Mutating a minibinder against a bacterial molybdate transport system ATP-binding protein

Target sequence: MFVISRTASSHSEASMHPRTAPKATARTISCDIDTRVTAPGAEFRLQARFEAPGRRIALFGPSGSGKSLTLMALAGLLKPQRGRIEVCGRTFLDTASGVNVQARRRNIGMLFQDYALFPHLTVRDNVSFALKPIFGPLKAAHRERVDELLELCGLTALEGRRPAQISGGQRQRTALARALAPSPDLLLLDEPFTALDQPLRERMRAELFDILERFDIPMVMVSHDLEDVDHFAQTLVAFGHGRVLSVIDYEARRKSESPRQILDPLFLAAQTQAG

Starting binder, 94 residues: SERRRRRERRRLMLRFKILFLINDFMSQDEDFSEDDADYVLKYVLSKKPDEDEEEYTKRFEEELKKEYKSEFKIRALVEILRHMLPFKRDEEER

This is the structural model for those sequences.
């Protein structure tokens, strides 16, 4: 059995440091995709067309609206039948010209809704998963990075435990550390708080976002929860029934409106536009 | 039905996780495809709870050798299956 891992050489010297996103008038994400996907309850057509500036982008809407599938398309885990995806000026997908950057070359970190930790691996082994070489132990620089991430995420004392031996919040932070270990250019968060009980969610939300503030890279979060969006979003992309309903400068709107005044109408519209 | 909907969601999530692993194993310029992911998914979904994981994995490897020429690709897909089998078992116990 051999261990396969992505080398750190695919990442620049700005490993924990942010890549500069384009100015607010430039788009961080430009997405125009059209695809059919087998989804819960029916065959589902995703038609996601939007341009989102900003460094904290929320995809907001009810379950089944296409938010998570759009996130998977950005990551390169779902290949649309037709469309174009551009992130920070880099073309990841253009079906008309045959461009499809493979997921491993997109330099994207991903936190799945169920955290997707390997239950047979320790916390440390989960975090270091993508850094391990085919042959031999982790290089010293990679060991130091894993140590730093474990410390930043409050996991150092837990590094030898397996996912079943730690709390939901600790599993979340393990998944975050794993996503950050390869020094990604973009971080994708798929419903990061949905698996947590309500009282725990407020504390875990505060702790997660404190950690994320240490990283000035673009981030996209999928959520249906108003508090998640309010703590996170500069730009909001509202989804309903496999389509983008609007793109909102959430920071600007919050200067004069409460979160409920902005988000409740969008959520309602997403539920009533089935047609 | 709701049971069909839940099964389809689980299948899709497993497929995304396999694709995620494939992309982590592509440190070389091997040409992995979604067909490779679907091949692994087929075996993940087909395993019965009472089958021995190591014997099952060996059987998977032998089947891969019939259809794949690249030793690197075969080893990668076998390793992916090994990671996915414990994950599926843990999900079923929830």
């Amino acid at each position: 059995m051999f261990v396969i891992s992505r080398t750190a050489s695919s990442h620049s010297e700005a490993s924990m440091h942010p890549r500069t996103a384009p100015k607010a008038t430039a788009r961080t994400i430009s997405c125009d995709i059209d695809t059919r996907v087998t989804a819960p309850g029916a065959e589902f057509r995703l038609q996601a067309r939007f341009e989102a500036p900003g460094r904290r982008i929320a995809l907001f809407g009810p379950s089944g609206s296409g938010k998570s599938l759009t996130l998977m398309a950005l990551a390169g885990l779902l290949k649309p039948q037709r469309g174009r995806i551009e992130v920070c000026g880099r073309t990841f997908l253009d079906t008309a010209s045959g461009v499809n950057v493979q997921a491993r070359r997109r330099n994207i970190g991903m936190l799945f809704q169920d955290y997707a930790l390997f239950p047979h691996l320790t916390v440390r082994d989960n975090v270091s998963f993508a850094l391990k070489p085919i042959f031999g132990p982790l290089k010293a620089a990679h060991r130091e990075r894993v140590d730093e991430l474990l410390e930043l995420c409050g996991l150092t004392a837990l590094e030898g435990r397996r996912p079943a031996q730690i709390s939901g919040g600790q599993r979340q932070r393990t998944a975050l550390a794993r996503a950050l270990a390869p020094s990604p250019d973009l971080l994708l968060l798929d419903e990061p708080f949905t698996a947590l009980d309500q009282p725990l969610r407020e504390r875990m939300r505060a702790e997660l976002f404190d950690i994320l503030e240490r990283f000035d890279i673009p981030m996209v979060m999928v959520s249906h929860d108003l508090e998640d969006v309010d703590h996170f979003a500069q730009t909001l992309v509202a989804f309903g029934h496999g389509r983008v309903l609007s793109v909102i400068d959430y920071e600007a709107r919050r200067k004069s409106e409460s979160p409920r005044q902005i988000l409740d109408p969008l959520f309602l519209a997403a539920q009533t536009q089935a047609g | 039905s709701e049971r069909r909907r839940r099964r389809e969601r689980r299948r899709l999530m497993l497929r995304f996780k396999i694709l995620f692993l494939i992309n982590d194993f592509m440190s070389q310029d091997e040409d992995f495809s979604e067909d490779d992911a679907d091949y692994v998914l087929k075996y993940v979904l087909s395993k019965k709870p009472d089958e021995d994981e190591e014997e099952y994995t060996k059987r998977f490897e032998e089947e891969l050798k019939k259809e794949y020429k690249s030793e690197f690709k075969i080893r990668a897909l076998v390793e992916i299956l090994r990671h996915m089998l414990p994950f599926k078992r843990d999900e079923e116990e929830r």

The binder's first helix lays Phe16, Leu19 and Phe20 across a nonpolar patch formed by target Leu69, Met72, Leu77, Leu78 and Phe112. Its first and fourth helices share a second patch around target Phe118 and Phe129. Target Asp114 pairs with binder Lys17, while target Arg104 and Arg105 meet an acidic binder loop. All structures and effects described here come from computational prediction, and none is measured. Each round mutates the template, meaning the best design so far.

Round 1 makes L12V and R75H, which together are predicted to be harmful. Binder Leu12 only grazes target Leu69, and binder Arg75 has no consistent partner. The mutant cannot be placed reliably on the target, so contacts do not explain the loss.

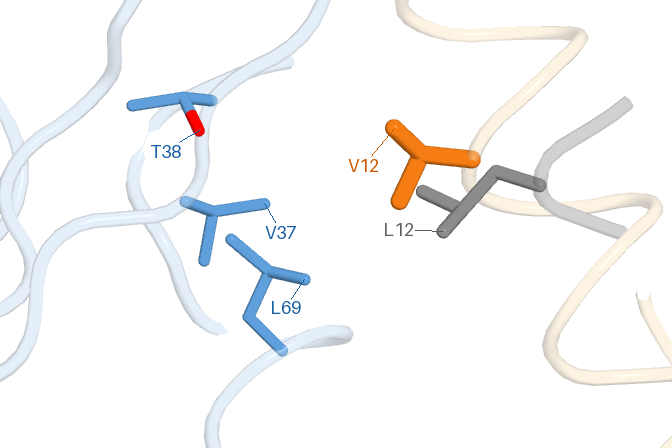
L12V near target Val37, Thr38 and Leu69, with the old side chain gray, the new one orange and target residues blue. These views use one predicted model apiece and draw its polar contacts as dashes; the description keeps to bonds found in a majority of the models.

Round 2 pairs L21V with F32P and is predicted to be helpful. The smaller Val21 still rests against target Phe118 and Phe129. In the loop, Pro32 brushes target Gln102, as phenylalanine did, and also Arg104. Binder Asp31 gains contact with target Gln102, and binder His83 with target Leu121. Less bulk may let these neighbours settle, though neither mutation can be credited alone. Both enter the template.

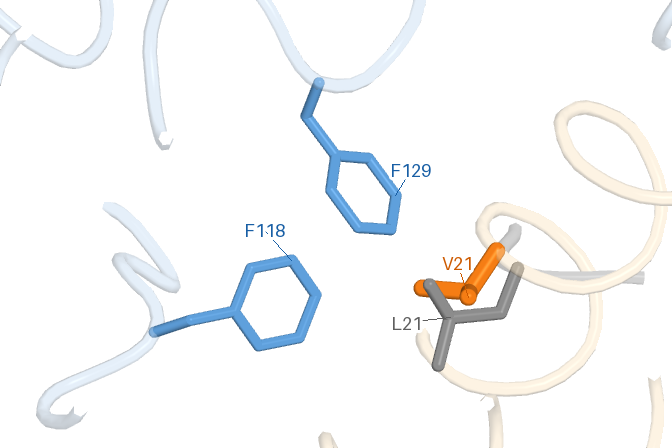
L21V beside target Phe118 and Phe129.

In round 3, M13R and D31S are predicted to be harmful. Met13 lightly touches target Met72 and Asp190, whereas arginine finds no lasting contact. Ser31 gives up aspartate's salt bridge to target Arg104 and most of its contact with Gln102. Losing an acid beside this basic patch is a plausible cost, and the template stays.

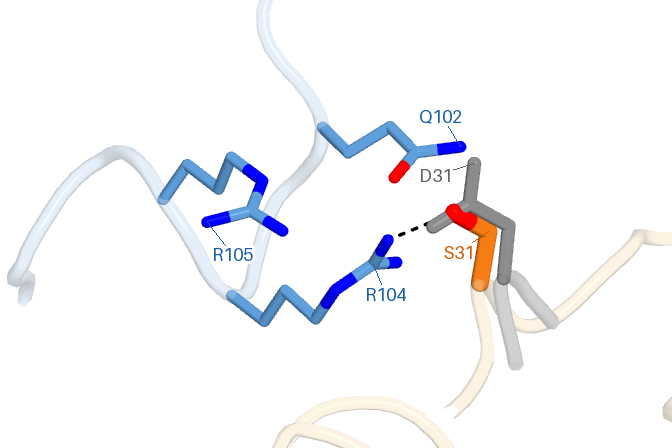
D31S with target Gln102, Arg104 and Arg105.

Round 4 tries K17E and R82H, a combination predicted to be harmful. Glu17 keeps lysine's packing against target Phe112 and Ala116, but replaces the salt bridge to Asp114 with two neighbouring negative charges. Binder position 82 skims target His120 either way, so repulsion is the likelier cause. Neither mutation is kept.

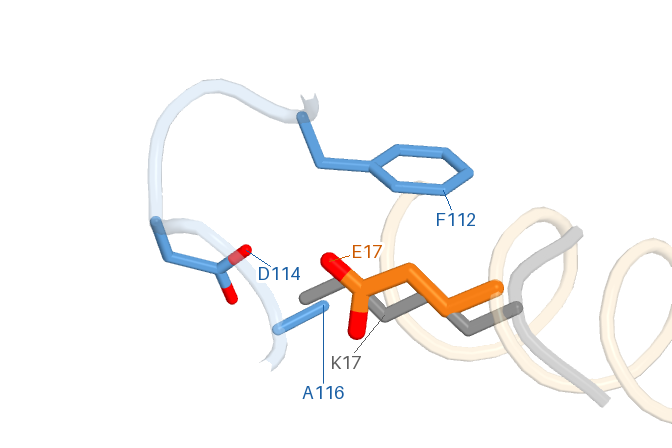
K17E with target Phe112, Asp114 and Ala116.

K17L and F72R, in round 5, are predicted to be harmless, leaving the design about level. Leu17 retains target Ala116 but loses Phe112 and the salt bridge. On the fourth helix, Arg72 keeps phenylalanine's contact with target Phe135 but drops Ile134. The bridge thus seems dispensable in this pairing, perhaps because leucine offers a nonpolar surface without repelling target Asp114. With no gain, the template stands.

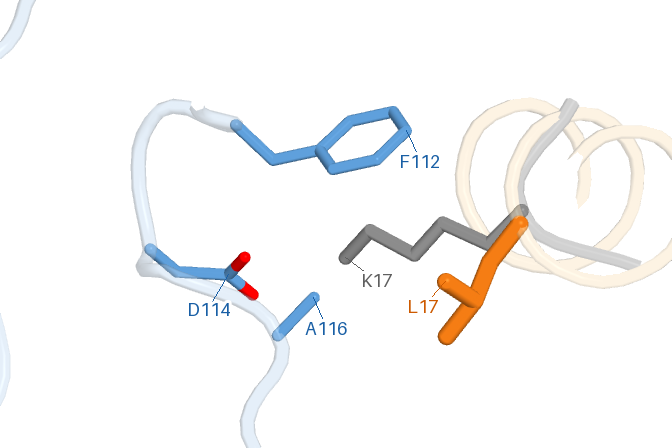
K17L with target Phe112, Asp114 and Ala116.

Round 6 introduces F20T and E30V, and is predicted to be harmful. Phe20 spans target Leu77, Met110 and Phe112, while threonine reaches only Phe112. Val30 loses a faint contact with target Arg104. Binder Glu8 picks up target Pro40, but that apparently cannot offset the poorer cover of the nonpolar patch. The pair is dropped.

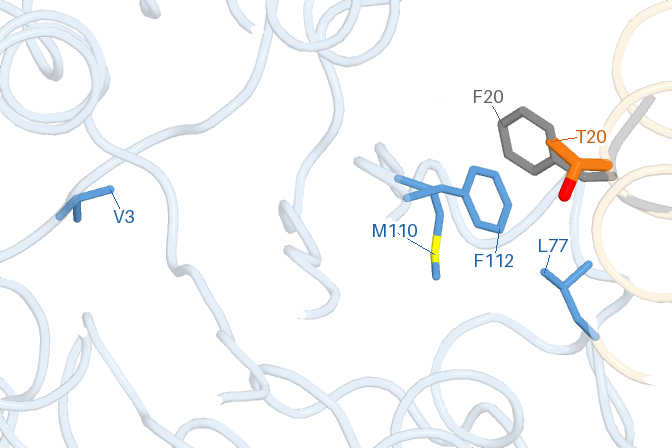
F20T among target Leu77, Met110 and Phe112.

For round 7, F20L with F87W is predicted to be harmful. Leu20 also holds only target Phe112, and binder Lys17 stops packing against that ring. Trp87 extends its position's reach from target Ala116 to Phe118 and Pro119, without rescuing the pair. This suggests that position 20 needs size as well as hydrophobicity. The template is unchanged.

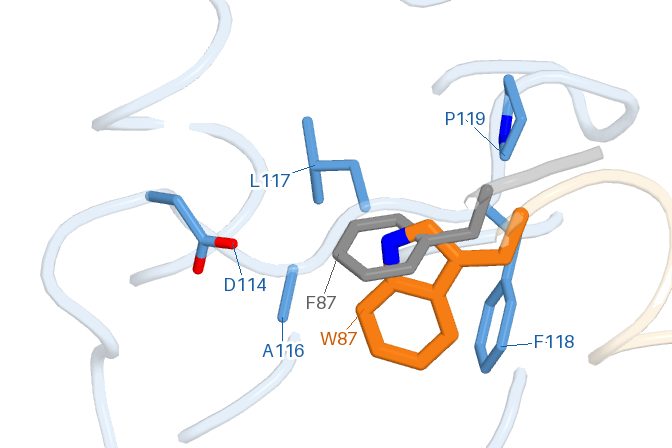
F87W beside target Ala116, Phe118 and Pro119.

Round 8 combines R75E and R82L, which are predicted to be harmful. In the current template, Arg75 lies against target Phe135 and Arg82 grazes target His120; neither replacement holds a contact. Binder Asp31 and Asp90 also lose their packing against target Gln102 and Pro119, respectively. Arginine generally suits an aromatic face better than glutamate does, which may contribute. Both arginines stay.

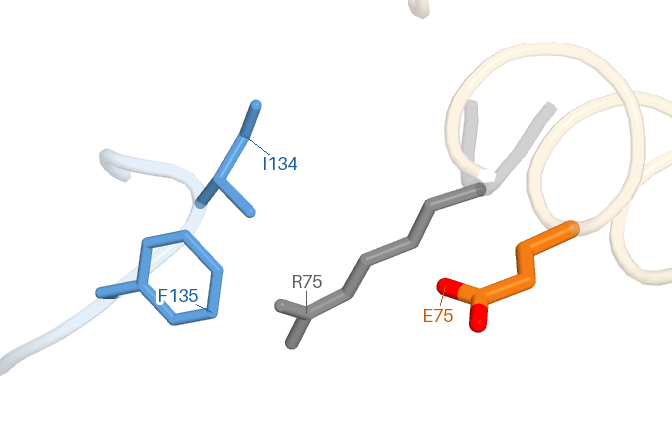
R75E near target Ile134 and Phe135.

In round 9, F16L and D31Q are predicted to be very harmful. Phe16 nestles among target Leu69, Met72, Leu77 and Leu78, and Asp31 forms a salt bridge with target Arg104. The mutant has no dependable modelled placement, so its contacts are unknown. Shrinking a hydrophobic anchor while removing a charge pair could undermine two attachment points at once. Neither mutation carries forward.

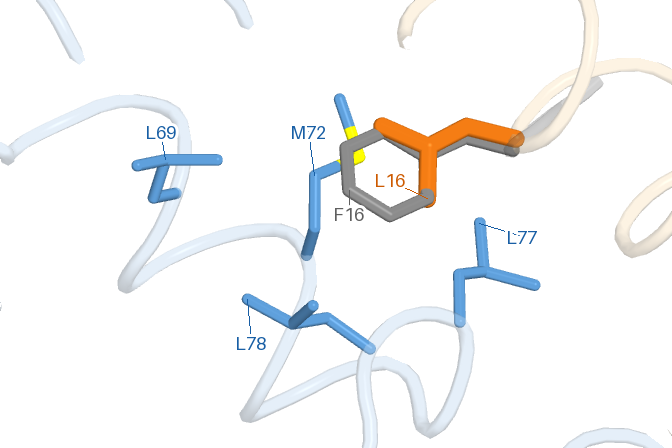
F16L among target Leu69, Met72, Leu77 and Leu78.

Round 10 makes F20W and S27R, and the pair is predicted to be helpful. Trp20 preserves the contacts with target Leu77, Met110 and Phe112, and its larger ring probably covers them more fully. Arg27 leans on target Pro182, where serine only brushed Arg104. Binder Asp31 loses its packing with target Gln102, and binder Pro86 with target Pro119. Either mutation may supply the gain, and both join the template.

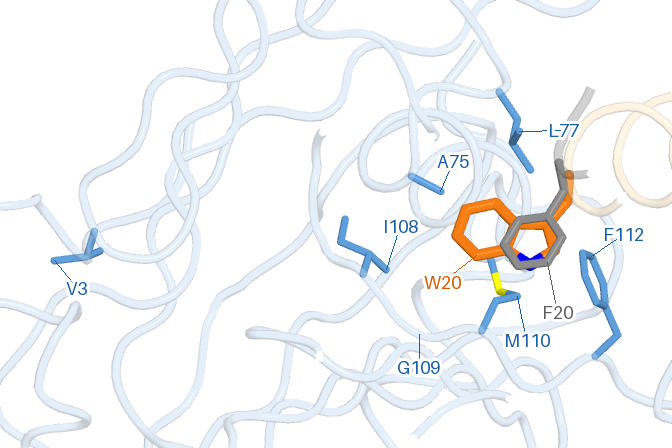
F20W among target residues including Leu77, Met110 and Phe112.

K17N and A76G follow in round 11 and are predicted to be strongly harmful. Asn17 loses the bridge to target Asp114 and scarcely reaches Phe112. Gly76 gives up alanine's contacts with target Ile134 and Phe135. Binder His83 also leaves target His120, while binder Glu91 is no longer near the like charge of target Asp114. Since Leu17 is tolerated without the bridge, lost packing or glycine's loosening of the helix may matter more. The template is retained.

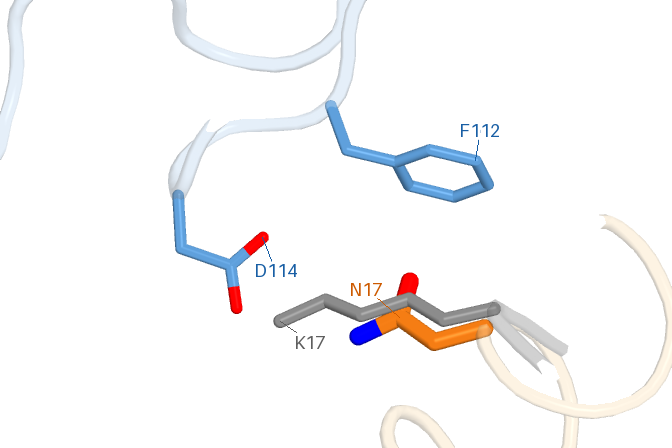
K17N with target Phe112 and Asp114.

Round 12 tests V21Q with H83N, predicted to be very harmful. Gln21 keeps target Phe118 but loses Phe129. Binder position 83 shifts from target His120, Leu121 and Phe129 to Phe118 and Pro119, and binder Phe87 comes off target Ala116. Target Phe129 thus loses two partners, suggesting that polar amides suit this aromatic patch poorly. Both are discarded.

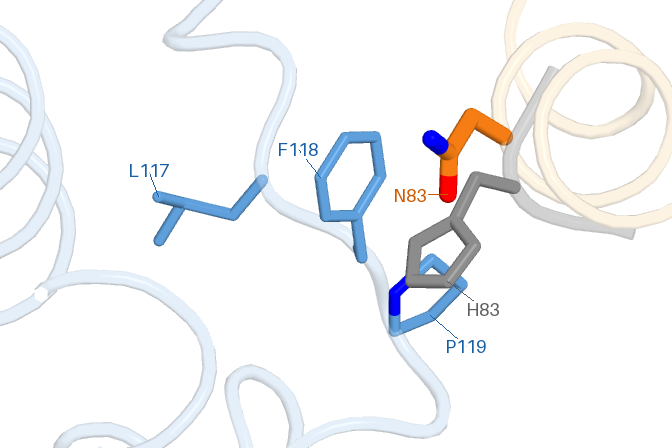
H83N near target Leu117, Phe118 and Pro119, with the old binder overlaid on the new pose.

In round 13, the loop mutations R27N and Q28L are predicted to be harmful. Arg27 and Gln28 sit against target Pro182 and Leu131, respectively, whereas their replacements merely graze target Arg104. Binder Leu12 gains target Val37, but the loop's lost footing seems to outweigh that. The template keeps its loop.

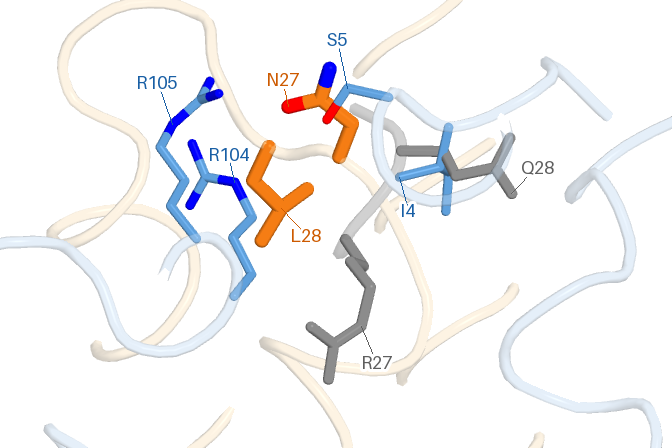
R27N and Q28L near target Ile4, Ser5, Arg104 and Arg105, with the old binder overlaid on the new pose.

Round 14 brings E8G and D24I, which are predicted to be helpful. Asp24 contacts target Ala130, and isoleucine adds Phe129, replacing a charge with hydrocarbon beside that ring. Binder position 8 remains peripheral, skimming target Ala39 and Pro40 but no longer Ala42. Binder Leu12 gains target Val37 and binder Trp20 gains target Phe118, while binder His83 loses target Leu121. Better nonpolar cover is a reasonable explanation, although D24I is not tested alone. Both are adopted.

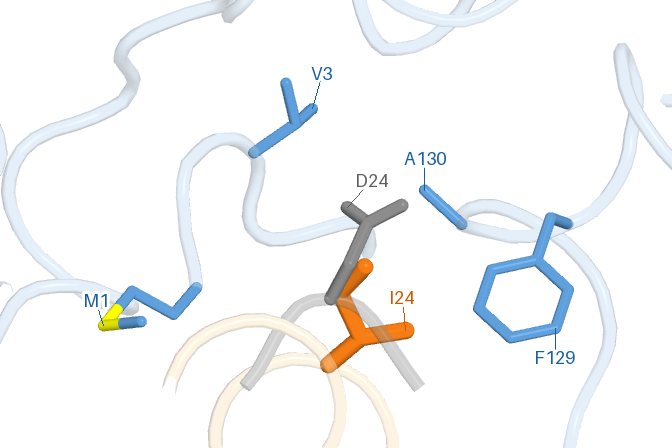
D24I beside target Phe129 and Ala130.

The best design is this last template, carrying E8G, F20W, L21V, D24I, S27R and F32P. It is predicted to be far better than the start, with a confidently modelled interface.

Final sequence: SERRRRRGRRRLMLRFKILWVINIFMRQDEDPSEDDADYVLKYVLSKKPDEDEEEYTKRFEEELKKEYKSEFKIRALVEILRHMLPFKRDEEER

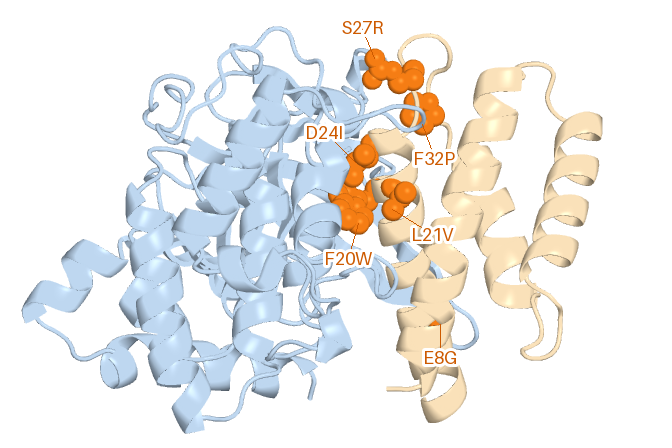
The whole final complex, with the target pale blue, the binder pale orange and side chains that differ from the start as orange spheres.

The predictions favor a broad nonpolar face on the binder's first helix: Phe16 in the target's leucine and methionine cluster, a large aromatic at 20 over target Leu77 and Phe112, and Val21, Ile24 and Phe25 around target Phe129. On the fourth helix, they favor keeping His83 by target Phe118 and Phe129, and Arg75 and Ala76 toward target Phe135. In the loop, they favor an acid at 31 for target Arg104 and Arg105, along with Arg27 and Gln28. Binder position 17 appears to accept lysine or leucine. Because the mutations come in pairs, each preference is an inference. The changes to avoid, by these predictions, are smaller side chains at 16 and 20, amides at 17, 21 and 83, glycine at 76, and new acids facing target Asp114 or Phe135.